Minibinder design against a bacterial cytochrome c

The target was a cytochrome c from Pseudomonadota, a member of a family of heme-carrying proteins.

Target sequence: MTAVHAQDQHAQHPTSDHDARVVLELTSSERVMILEEMRMFLTGVQKMTGALGQQDMPAVAEAARDMGQKMVHEVPPALRAKLPMEFRQLGFSVHRDFDQIALDADSLKDVSYSLGQLSATLQKCVACHATYQIQTPALNARH

The site was a largely helical face of the target. The 64-residue starting binder met it with its second and third helices and the loop between them.

Starting binder: VASFFDLEGLSPRQILRFLSFDLELIINSDYPDDETFWRFFTAMTQLLQLARKRRKEEEEEEED

A model of the two together, with the target as the first chain:
């Protein structure tokens, strides 16, 4: 029963067989590097949302700046080779967005404007996660 | 289901404080996998859009 491959022809299903997410096959250490960057984003967003709730616009700018170009780090060549150009371009765009948020938060001091920018930037995060998934080769299906 | 946790009744400030507190707990407790990040970013986007909408309504009332 485990060796059945009835998908030799594509069995069309109405749910999800037309668009599969792109798999990023990462080692355990490479996965940790990516997830650590995602954790740094969560840390910065946590600080931004707290500051926005206090209407502390200098603190909003500081938190956003920390997620801009300052956050960009070199990755090992083997990992970089596994990340599609679109993935990398989207990541750079997110960092540029946060630098712009920092500038605008400091100059405009407008909570509603900054909320709009943050929401638009986070939609890029959602889109990336809807397009890519990480798999760590841990188990073979040889049985 | 009744809205026992009426998030739509919360002010923009309260929504942002709730998000900030919950994010801090998750960040410090474990490394979320990519599916957990996806769920958080989606929920955060929705709640931030609600907070922005409420803030704009407040601004419109102030503009008279």
């Amino acid at each position: 029963m485990t060796a059945v491959h009835a998908q030799d022809q594509h069995a069309q299903h109405p749910t999800s067989d037309h668009d599969a997410r792109v798999v990023l096959e990462l080692t355990s250490s490479e996965r940790v590097m990516i997830l650590e960057e995602m954790r740094m984003f969560l840390t910065g967003v946590q600080k931004m949302t707290g500051a926005l709730g206090q209407q502390d616009m200098p603190a909003v700018a500081e938190a956003a700046r920390d997620m801009g170009q300052k956050m960009v780090h070199e990755v090992p060549p083997a990992l970089r080779a596994k990340l599609p150009m679109e993935f990398r371009q989207l990541g750079f765009s997110v960092h540029r967005d946060f630098d712009q948020i920092a500038l605008d938060a400091d100059s405009l001091k407008d909570v509603s404007y900054s909320l709009g920018q943050l929401s638009a930037t986070l939609q890029k995060c959602v889109a990336c996660h809807a397009t890519y998934q990480i798999q760590t080769p841990a188990l073979n299906a040889r049985h | 289901v009744a809205s026992f946790f009426d998030l739509e009744g919360l002010s923009p400030r309260q929504i942002l404080r709730f998000l900030s507190f919950d994010l801090e707990l998750i960040i410090n407790s474990d490394y979320p996998d990519d599916e957990t990040f996806w769920r958080f970013f989606t929920a955060m986007t929705q709640l931030l859009q609600l907070a922005r909408k409420r803030r704009k309504e407040e601004e419109e009332e102030e503009e008279d």

All structures and binding outcomes here were computed, not measured. Each design was made from the best one so far, called the incumbent, and compared with it.

1. S20A/F41D changed both contacting helices. Binder Ser20 had hydrogen-bonded to target Gln46, while Phe41 lay against target Leu42, Leu122, Cys125 and His129. With these changes introduced, the prediction was looser binding, and the starting binder stayed. No reliable pose emerged. Placing a charge on a hydrophobic patch was a likely cost, though the lost serine hydroxyl may also have mattered.

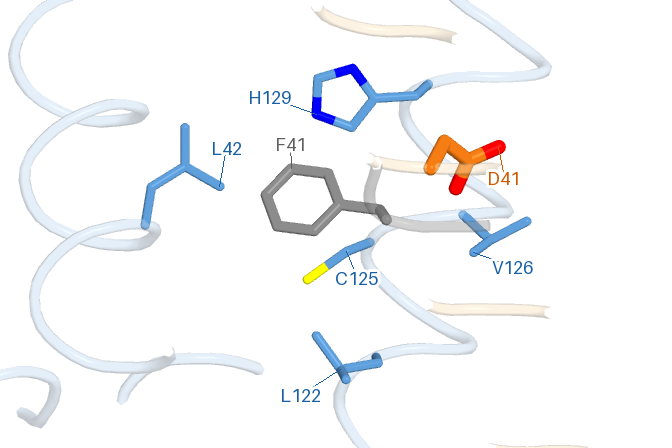
F41D beside target Leu42, Leu122, Cys125 and His129, with the old side chain gray, the new one orange and target residues blue, as in all close-ups. Only one of the repeated predictions is pictured each time, with dashes for its possible hydrogen bonds; some don't hold up in repeat predictions, and the text doesn't count them.

2. Q49Y replaced a glutamine in the binder's third helix that had hydrogen-bonded to target Ser119. Scoring placed its predicted binding below the incumbent's, and it was dropped. The complex could not be modelled with confidence; the rigid ring may have fitted poorly where a flexible amide had sat.

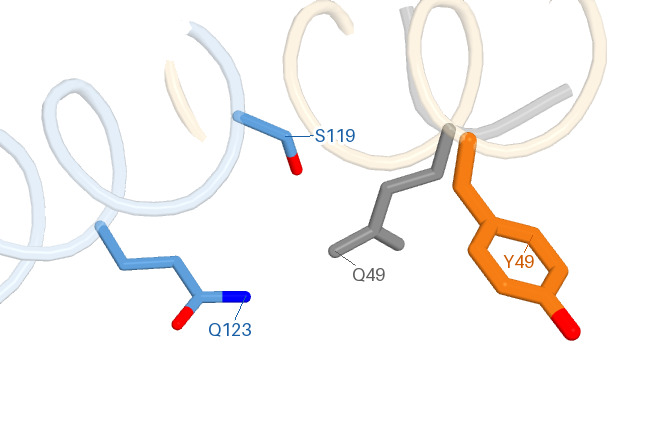
Q49Y with target Ser119 and Gln123.

3. T45V exchanged a hydroxyl for a methyl group at a third-helix position resting on target Gln123. Predicted binding was enhanced, and this design became the incumbent. Val45 kept that contact and added target Leu122, which binder Met44 now reached too. A nonpolar side chain of the same shape probably suited the leucine better.

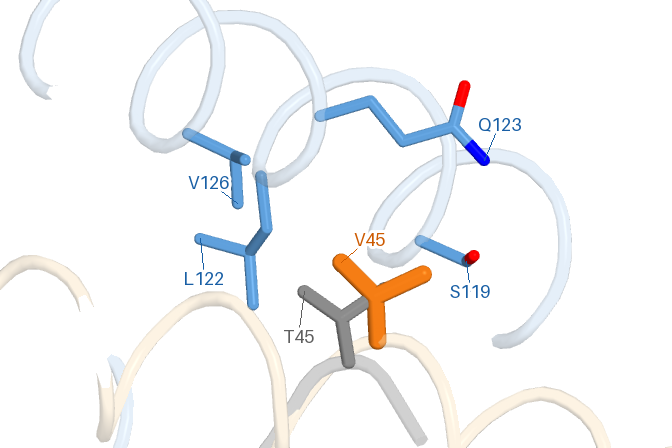
T45V with target Ser119, Leu122, Gln123 and Val126.

4. L48M altered the third-helix leucine seated on target Leu118 and Ser119. The variant was predicted to bind far less strongly and was discarded. It gave no dependable pose. Since methionine is also hydrophobic, the result suggested that leucine's compact, branched shape mattered here.

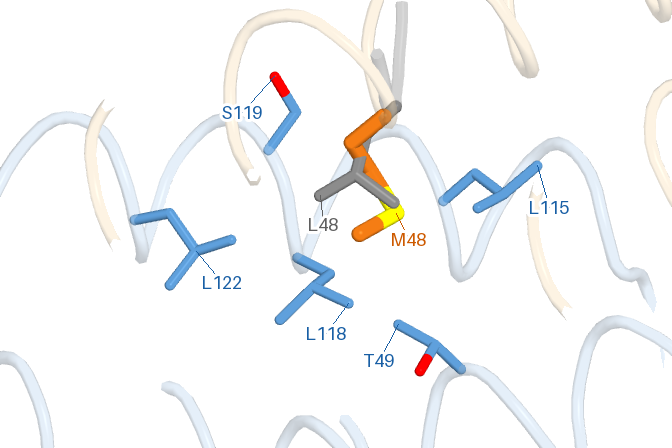
L48M among target Thr49, Leu115, Leu118, Ser119 and Leu122.

5. Y31V/D34V changed the loop and the start of the third helix. Binder Tyr31 had hydrogen-bonded to target Val32 and Glu36 and leaned on Leu35 and Arg39; binder Asp34 had hydrogen-bonded to target His129 and Ile134. The computed result was a loss relative to the incumbent, which was retained. Val31 only grazed target Arg39, and Val34 rested on target Ile134. The valines probably offered too little in exchange for the contacts they removed.

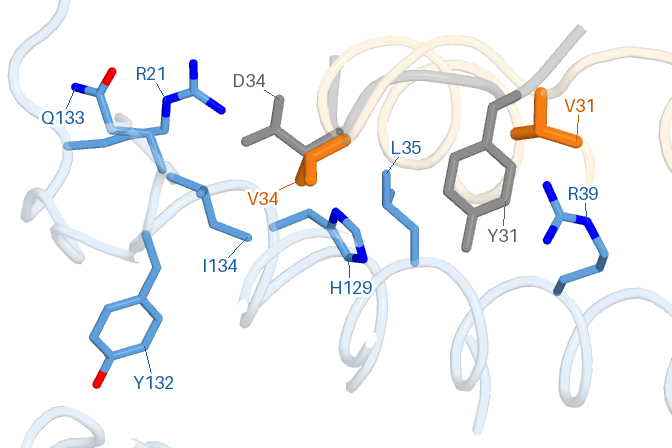
Y31V/D34V with target Leu35, Arg39, His129 and Ile134.

6. L16H/I27F/P32Y/E35Y introduced aromatic rings across the binder. In the second helix, Leu16 had contacted target Leu52, Gly53 and Leu115, and Ile27 had contacted target Leu42, Thr43 and Gln46. Binder Pro32 had brushed target Leu35 and Arg39, and binder Glu35 had a salt bridge with target Arg21. The prediction was much looser binding, so none was kept. With no credible pose, crowding at the aliphatic positions was a plausible cause, but no single change could be blamed.

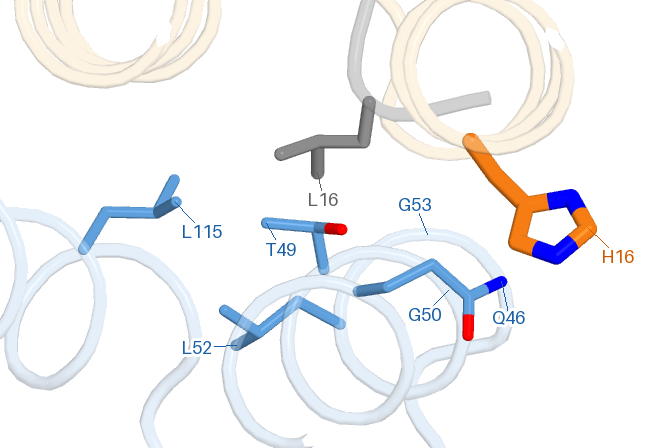
L16H, laid onto the earlier design's pose, with target Thr49, Leu52, Gly53 and Leu115.

7. P32D put an acid in the loop, where proline had made only glancing contact with target Leu35 and Arg39. Its predicted binding ranked above the incumbent's, and it took over. Asp32 formed a salt bridge and a backbone hydrogen bond with target Arg31 and lay against Leu35. The backbone of binder Ser29 and Tyr31 also bonded to target Arg39, although Tyr31 left target Leu35. Charge pairing and a resettled loop likely both helped.

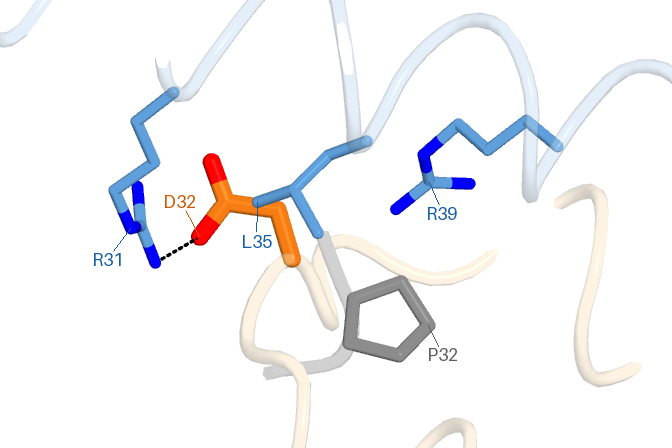
P32D with target Arg31, Leu35 and Arg39.

8. R13K/E35D preserved both charges. Binder Arg13, in the second helix, had hydrogen-bonded to the backbone of target Gly53, and Glu35, in the third, had paired with target Arg21. Predicted binding was about the same, and the incumbent stayed. Lys13 scarcely reached target Gly53, while Asp35 kept the salt bridge, suggesting that the arginine's hydrogen bond contributed little.

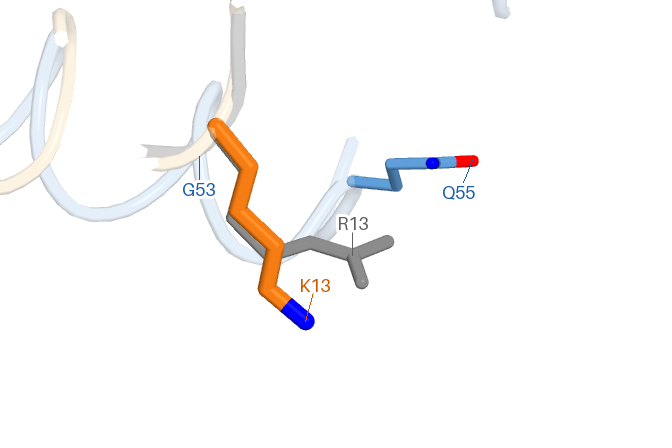
R13K with target Gly53 and Gln55.

9. D33E/D34N/F40L/A51G touched the loop and third helix. Binder Asp34 had hydrogen-bonded to target His129 and Ile134. The others had only light contacts: Asp33 with target Arg31 and Leu35, Phe40 with target Leu42, and Ala51 with target Leu115. The variant was expected to bind much less strongly and was set aside. No trustworthy pose was found, and the earlier contacts did not explain so large a drop. Glycine may have loosened the helix, or Asn34 disturbed its start.

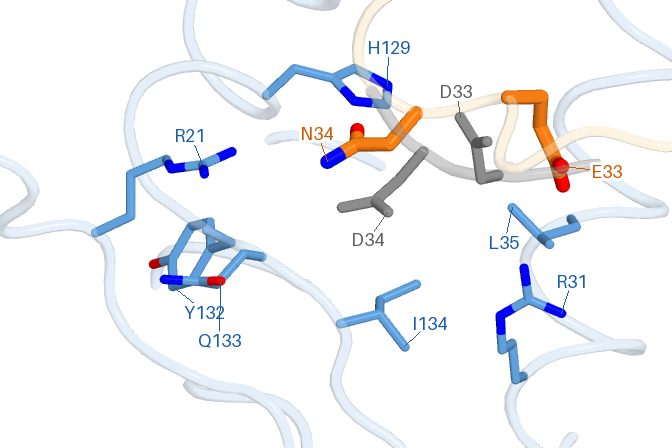
D33E/D34N, laid onto the earlier design's pose, with target Arg31, Leu35, His129 and Ile134.

10. E24L/Y31P/W38G/M44I spanned both helices and the loop. Binder Glu24 had skimmed target Gln46, the Tyr31 backbone had bonded to target Arg39, Trp38 had covered target Arg21, Val126, His129 and Ala130, and Met44 had met target Leu122. The computed result was a gain over the incumbent, and all four were carried forward. Leu24 settled on target Gln46, Pro31 and Ile44 kept their predecessors' contacts, and Gly38 barely reached target His129. Binder Asp30 gained a salt bridge with target Arg39, as Ile27 and Ser29 lost their backbone bonds to it. Better packing or a stiffer loop may have outweighed the missing tryptophan, but the changes were not separated.

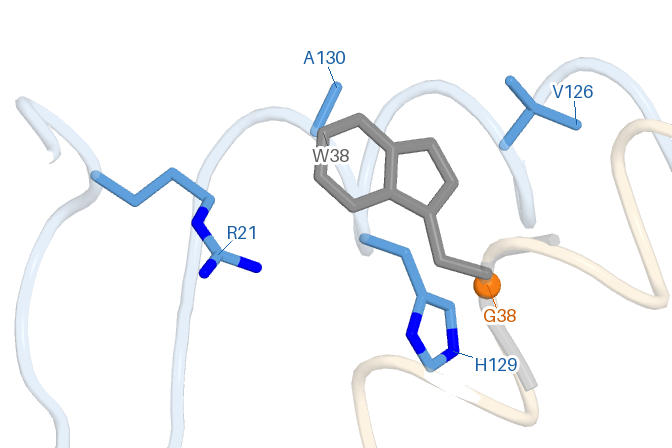
W38G with target Arg21, Val126, His129 and Ala130.

11. R17D reversed the charge of a second-helix residue with no persistent target contact. The prediction was steady binding, and the change was not adopted. Asp17 just reached target Gly53 and Gln54, and binder Arg13 switched its hydrogen bond from the former to the latter. The position was probably too peripheral for its charge to count.

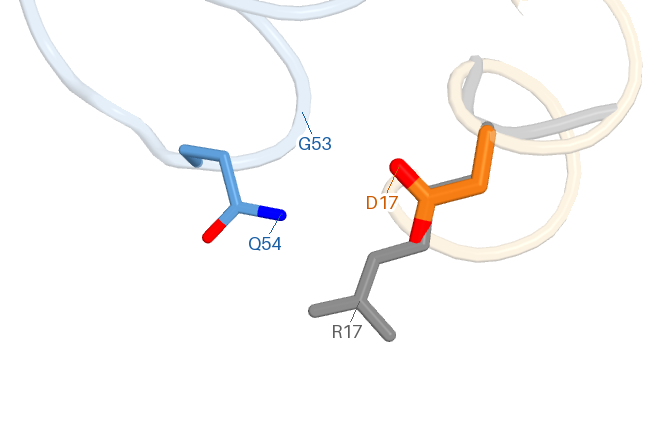
R17D with target Gly53 and Gln54.

12. L16R/D30E/F41S/L48M altered a loop acid, Asp30, which had paired with target Arg39, along with three hydrophobic binder residues. Leu16 had sat on target Leu52, Gly53 and Leu115; Phe41 on target Met38, Phe41, Leu42, Cys125 and His129; and Leu48 on target Leu118 and Ser119. Predicted binding ranked far below the incumbent's, and the design was dropped. Its pose was unresolved. L48M alone had caused a large loss in design 4, and polar side chains at 16 and 41 may have added to it.

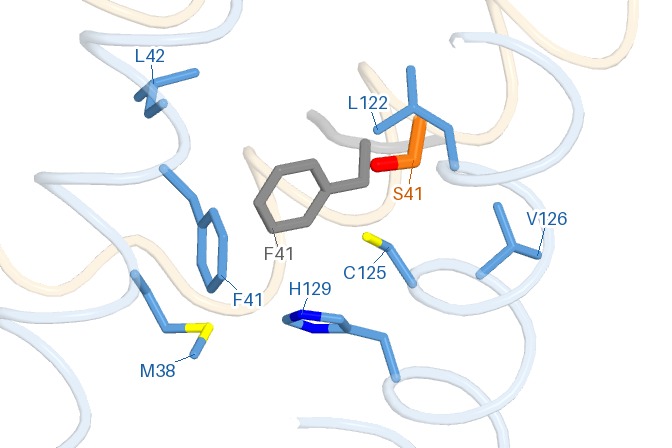
F41S with target Met38, Phe41, Leu42, Cys125 and His129.

13. D34P/T36D changed the first turn of the third helix. Binder Asp34 had hydrogen-bonded to target His129 and Ile134, whereas Thr36 had no lasting contact. Predicted binding was enhanced, making this the new incumbent. Pro34 nestled against target Arg31, Leu35 and Ile134, Asp36 stayed clear of the target, and binder Phe40 settled onto target Leu42. Proline packed more widely than valine had in design 5. Both proline and aspartate also suit a helix's beginning, so either could have helped.

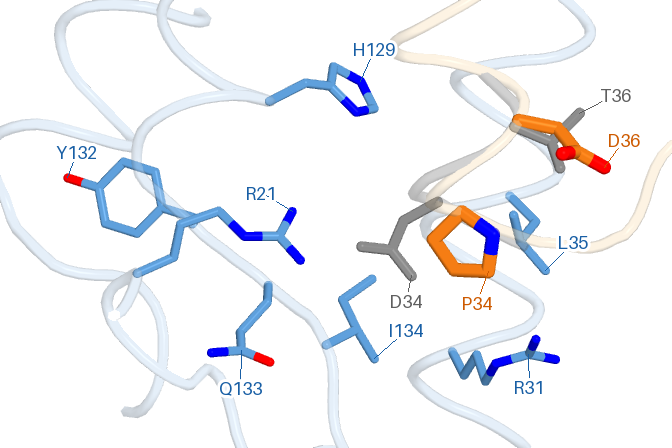
D34P/T36D with target Arg31, Leu35, His129 and Ile134.

14. K56D reversed a charge late in the third helix, where lysine had only brushed target Ser112. The variant was predicted to bind about as strongly and was not kept. Asp56 hydrogen-bonded to that serine, but an exposed bond competing with water probably added little.

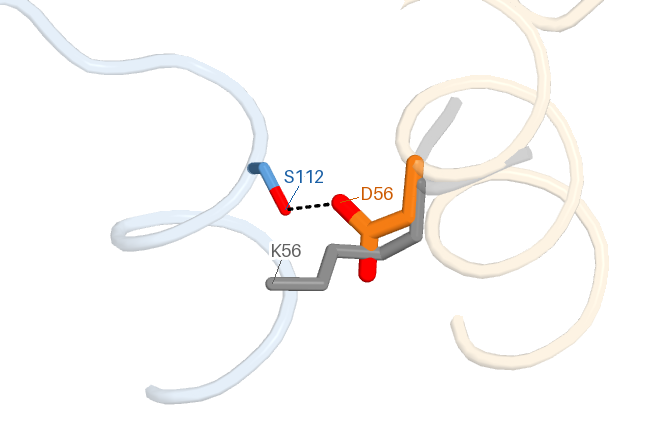
K56D with target Ser112.

15. T42S removed a methyl group from a third-helix residue in faint contact with target Val126. The computed result was parity with the incumbent, which remained. Ser42 touched the valine just as lightly, so the methyl had likely done little.

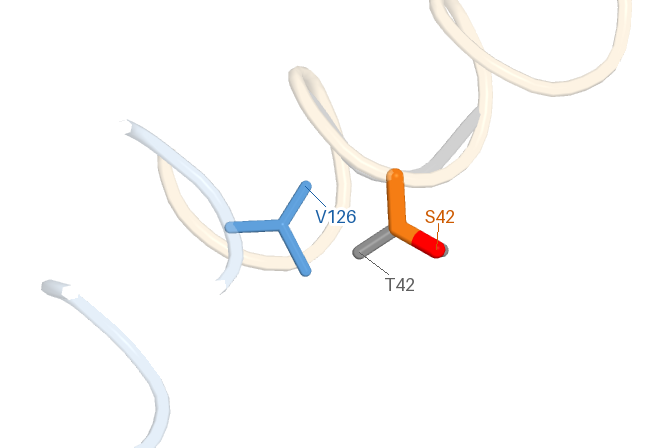
T42S with target Val126.

16. R17D was tried again on the current incumbent, whose Arg17 still had no stable target contact. The prediction was again steady binding, and arginine was retained. Asp17 grazed target Gly53 and Gln54, and binder Ser20 gained a backbone hydrogen bond with target Gln46. The repeat supported the view that this position tolerated either charge.

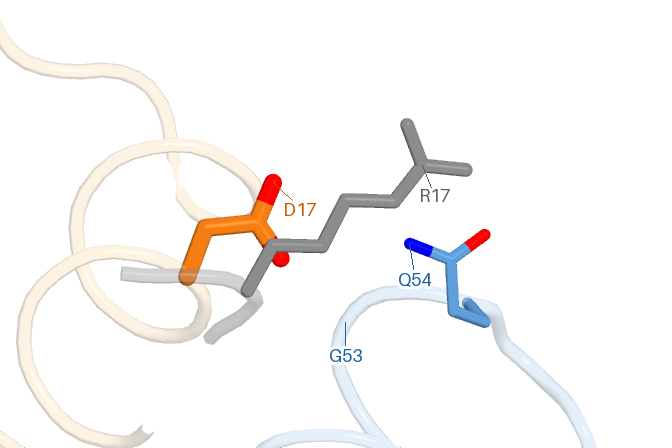
R17D with target Gly53 and Gln54.

17. R55F replaced a third-helix arginine lying against target Val111 and Ser112. Scoring put its predicted binding level with the incumbent's, and it was not taken up. Phe55 contacted target Val111 and Leu115, perhaps trading one set of packing contacts for an equivalent one.

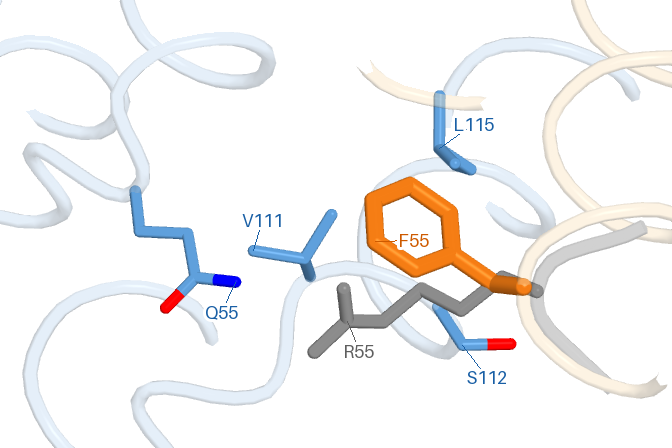
R55F with target Val111, Ser112 and Leu115.

18. E35D, now on its own, shortened the third-helix acid paired with target Arg21. Predicted binding was preserved, leaving the incumbent in place. Asp35 held the salt bridge, as in design 8, so either length of acid appeared to serve.

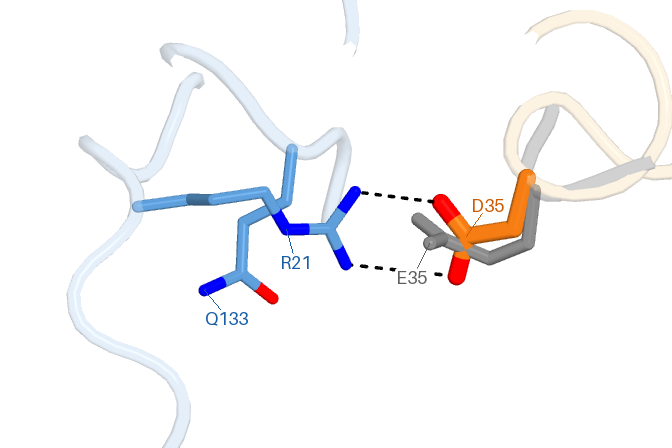
E35D with target Arg21 and Gln133.

The best overall was design 13, carrying E24L/Y31P/P32D/D34P/T36D/W38G/M44I/T45V. It was predicted to bind far better than the starting binder, with a confidently modelled interface.

Final binder: VASFFDLEGLSPRQILRFLSFDLLLIINSDPDDPEDFGRFFTAIVQLLQLARKRRKEEEEEEED

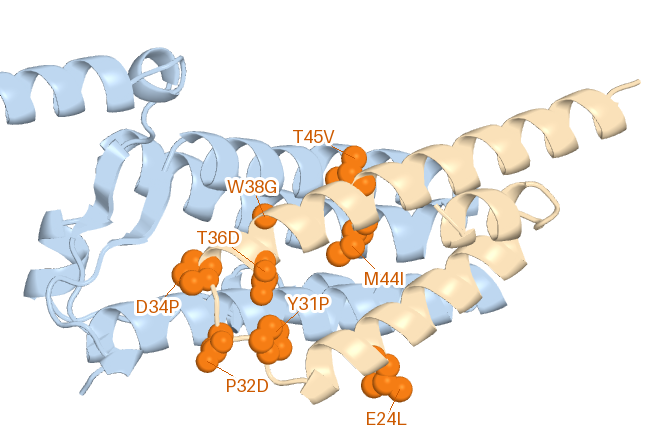
The whole final complex, with the target pale blue, the binder pale orange and side chains that differ from the start as orange spheres.

The predictions favored a hydrophobic core with polar support. Binder Phe37 and Phe41 covered the patch around target Met38 and Leu42, binder Ile44 and Val45 met target Leu122, and binder Leu48 sat on target Leu118. From the second helix, Leu16 met target Leu52 and Leu115, while Leu23 and Ile27 flanked target Gln46, to which binder Ser20 hydrogen-bonded. The clearest preferences in this core, from single changes, were valine over threonine at 45, leucine over methionine at 48, and glutamine over tyrosine at neighboring 49.

Around the loop, the predictions favored acids near the target's arginines. Binder Asp30 paired with target Arg39, and either acid at 35 with target Arg21. Asp32 helped on its own, though in the final model it held target Arg31 only through a backbone hydrogen bond. Prolines at 31 and 34 and glycine at 38 belonged to improved designs, without individual credit.

The predictions argued against reshaping Leu48, placing tyrosine at 49, or putting polar or charged residues at 16 and 41, although those last two positions were changed only in combinations. The changes tried at binder positions 13, 17, 42, 55 and 56 left predicted binding essentially unaltered.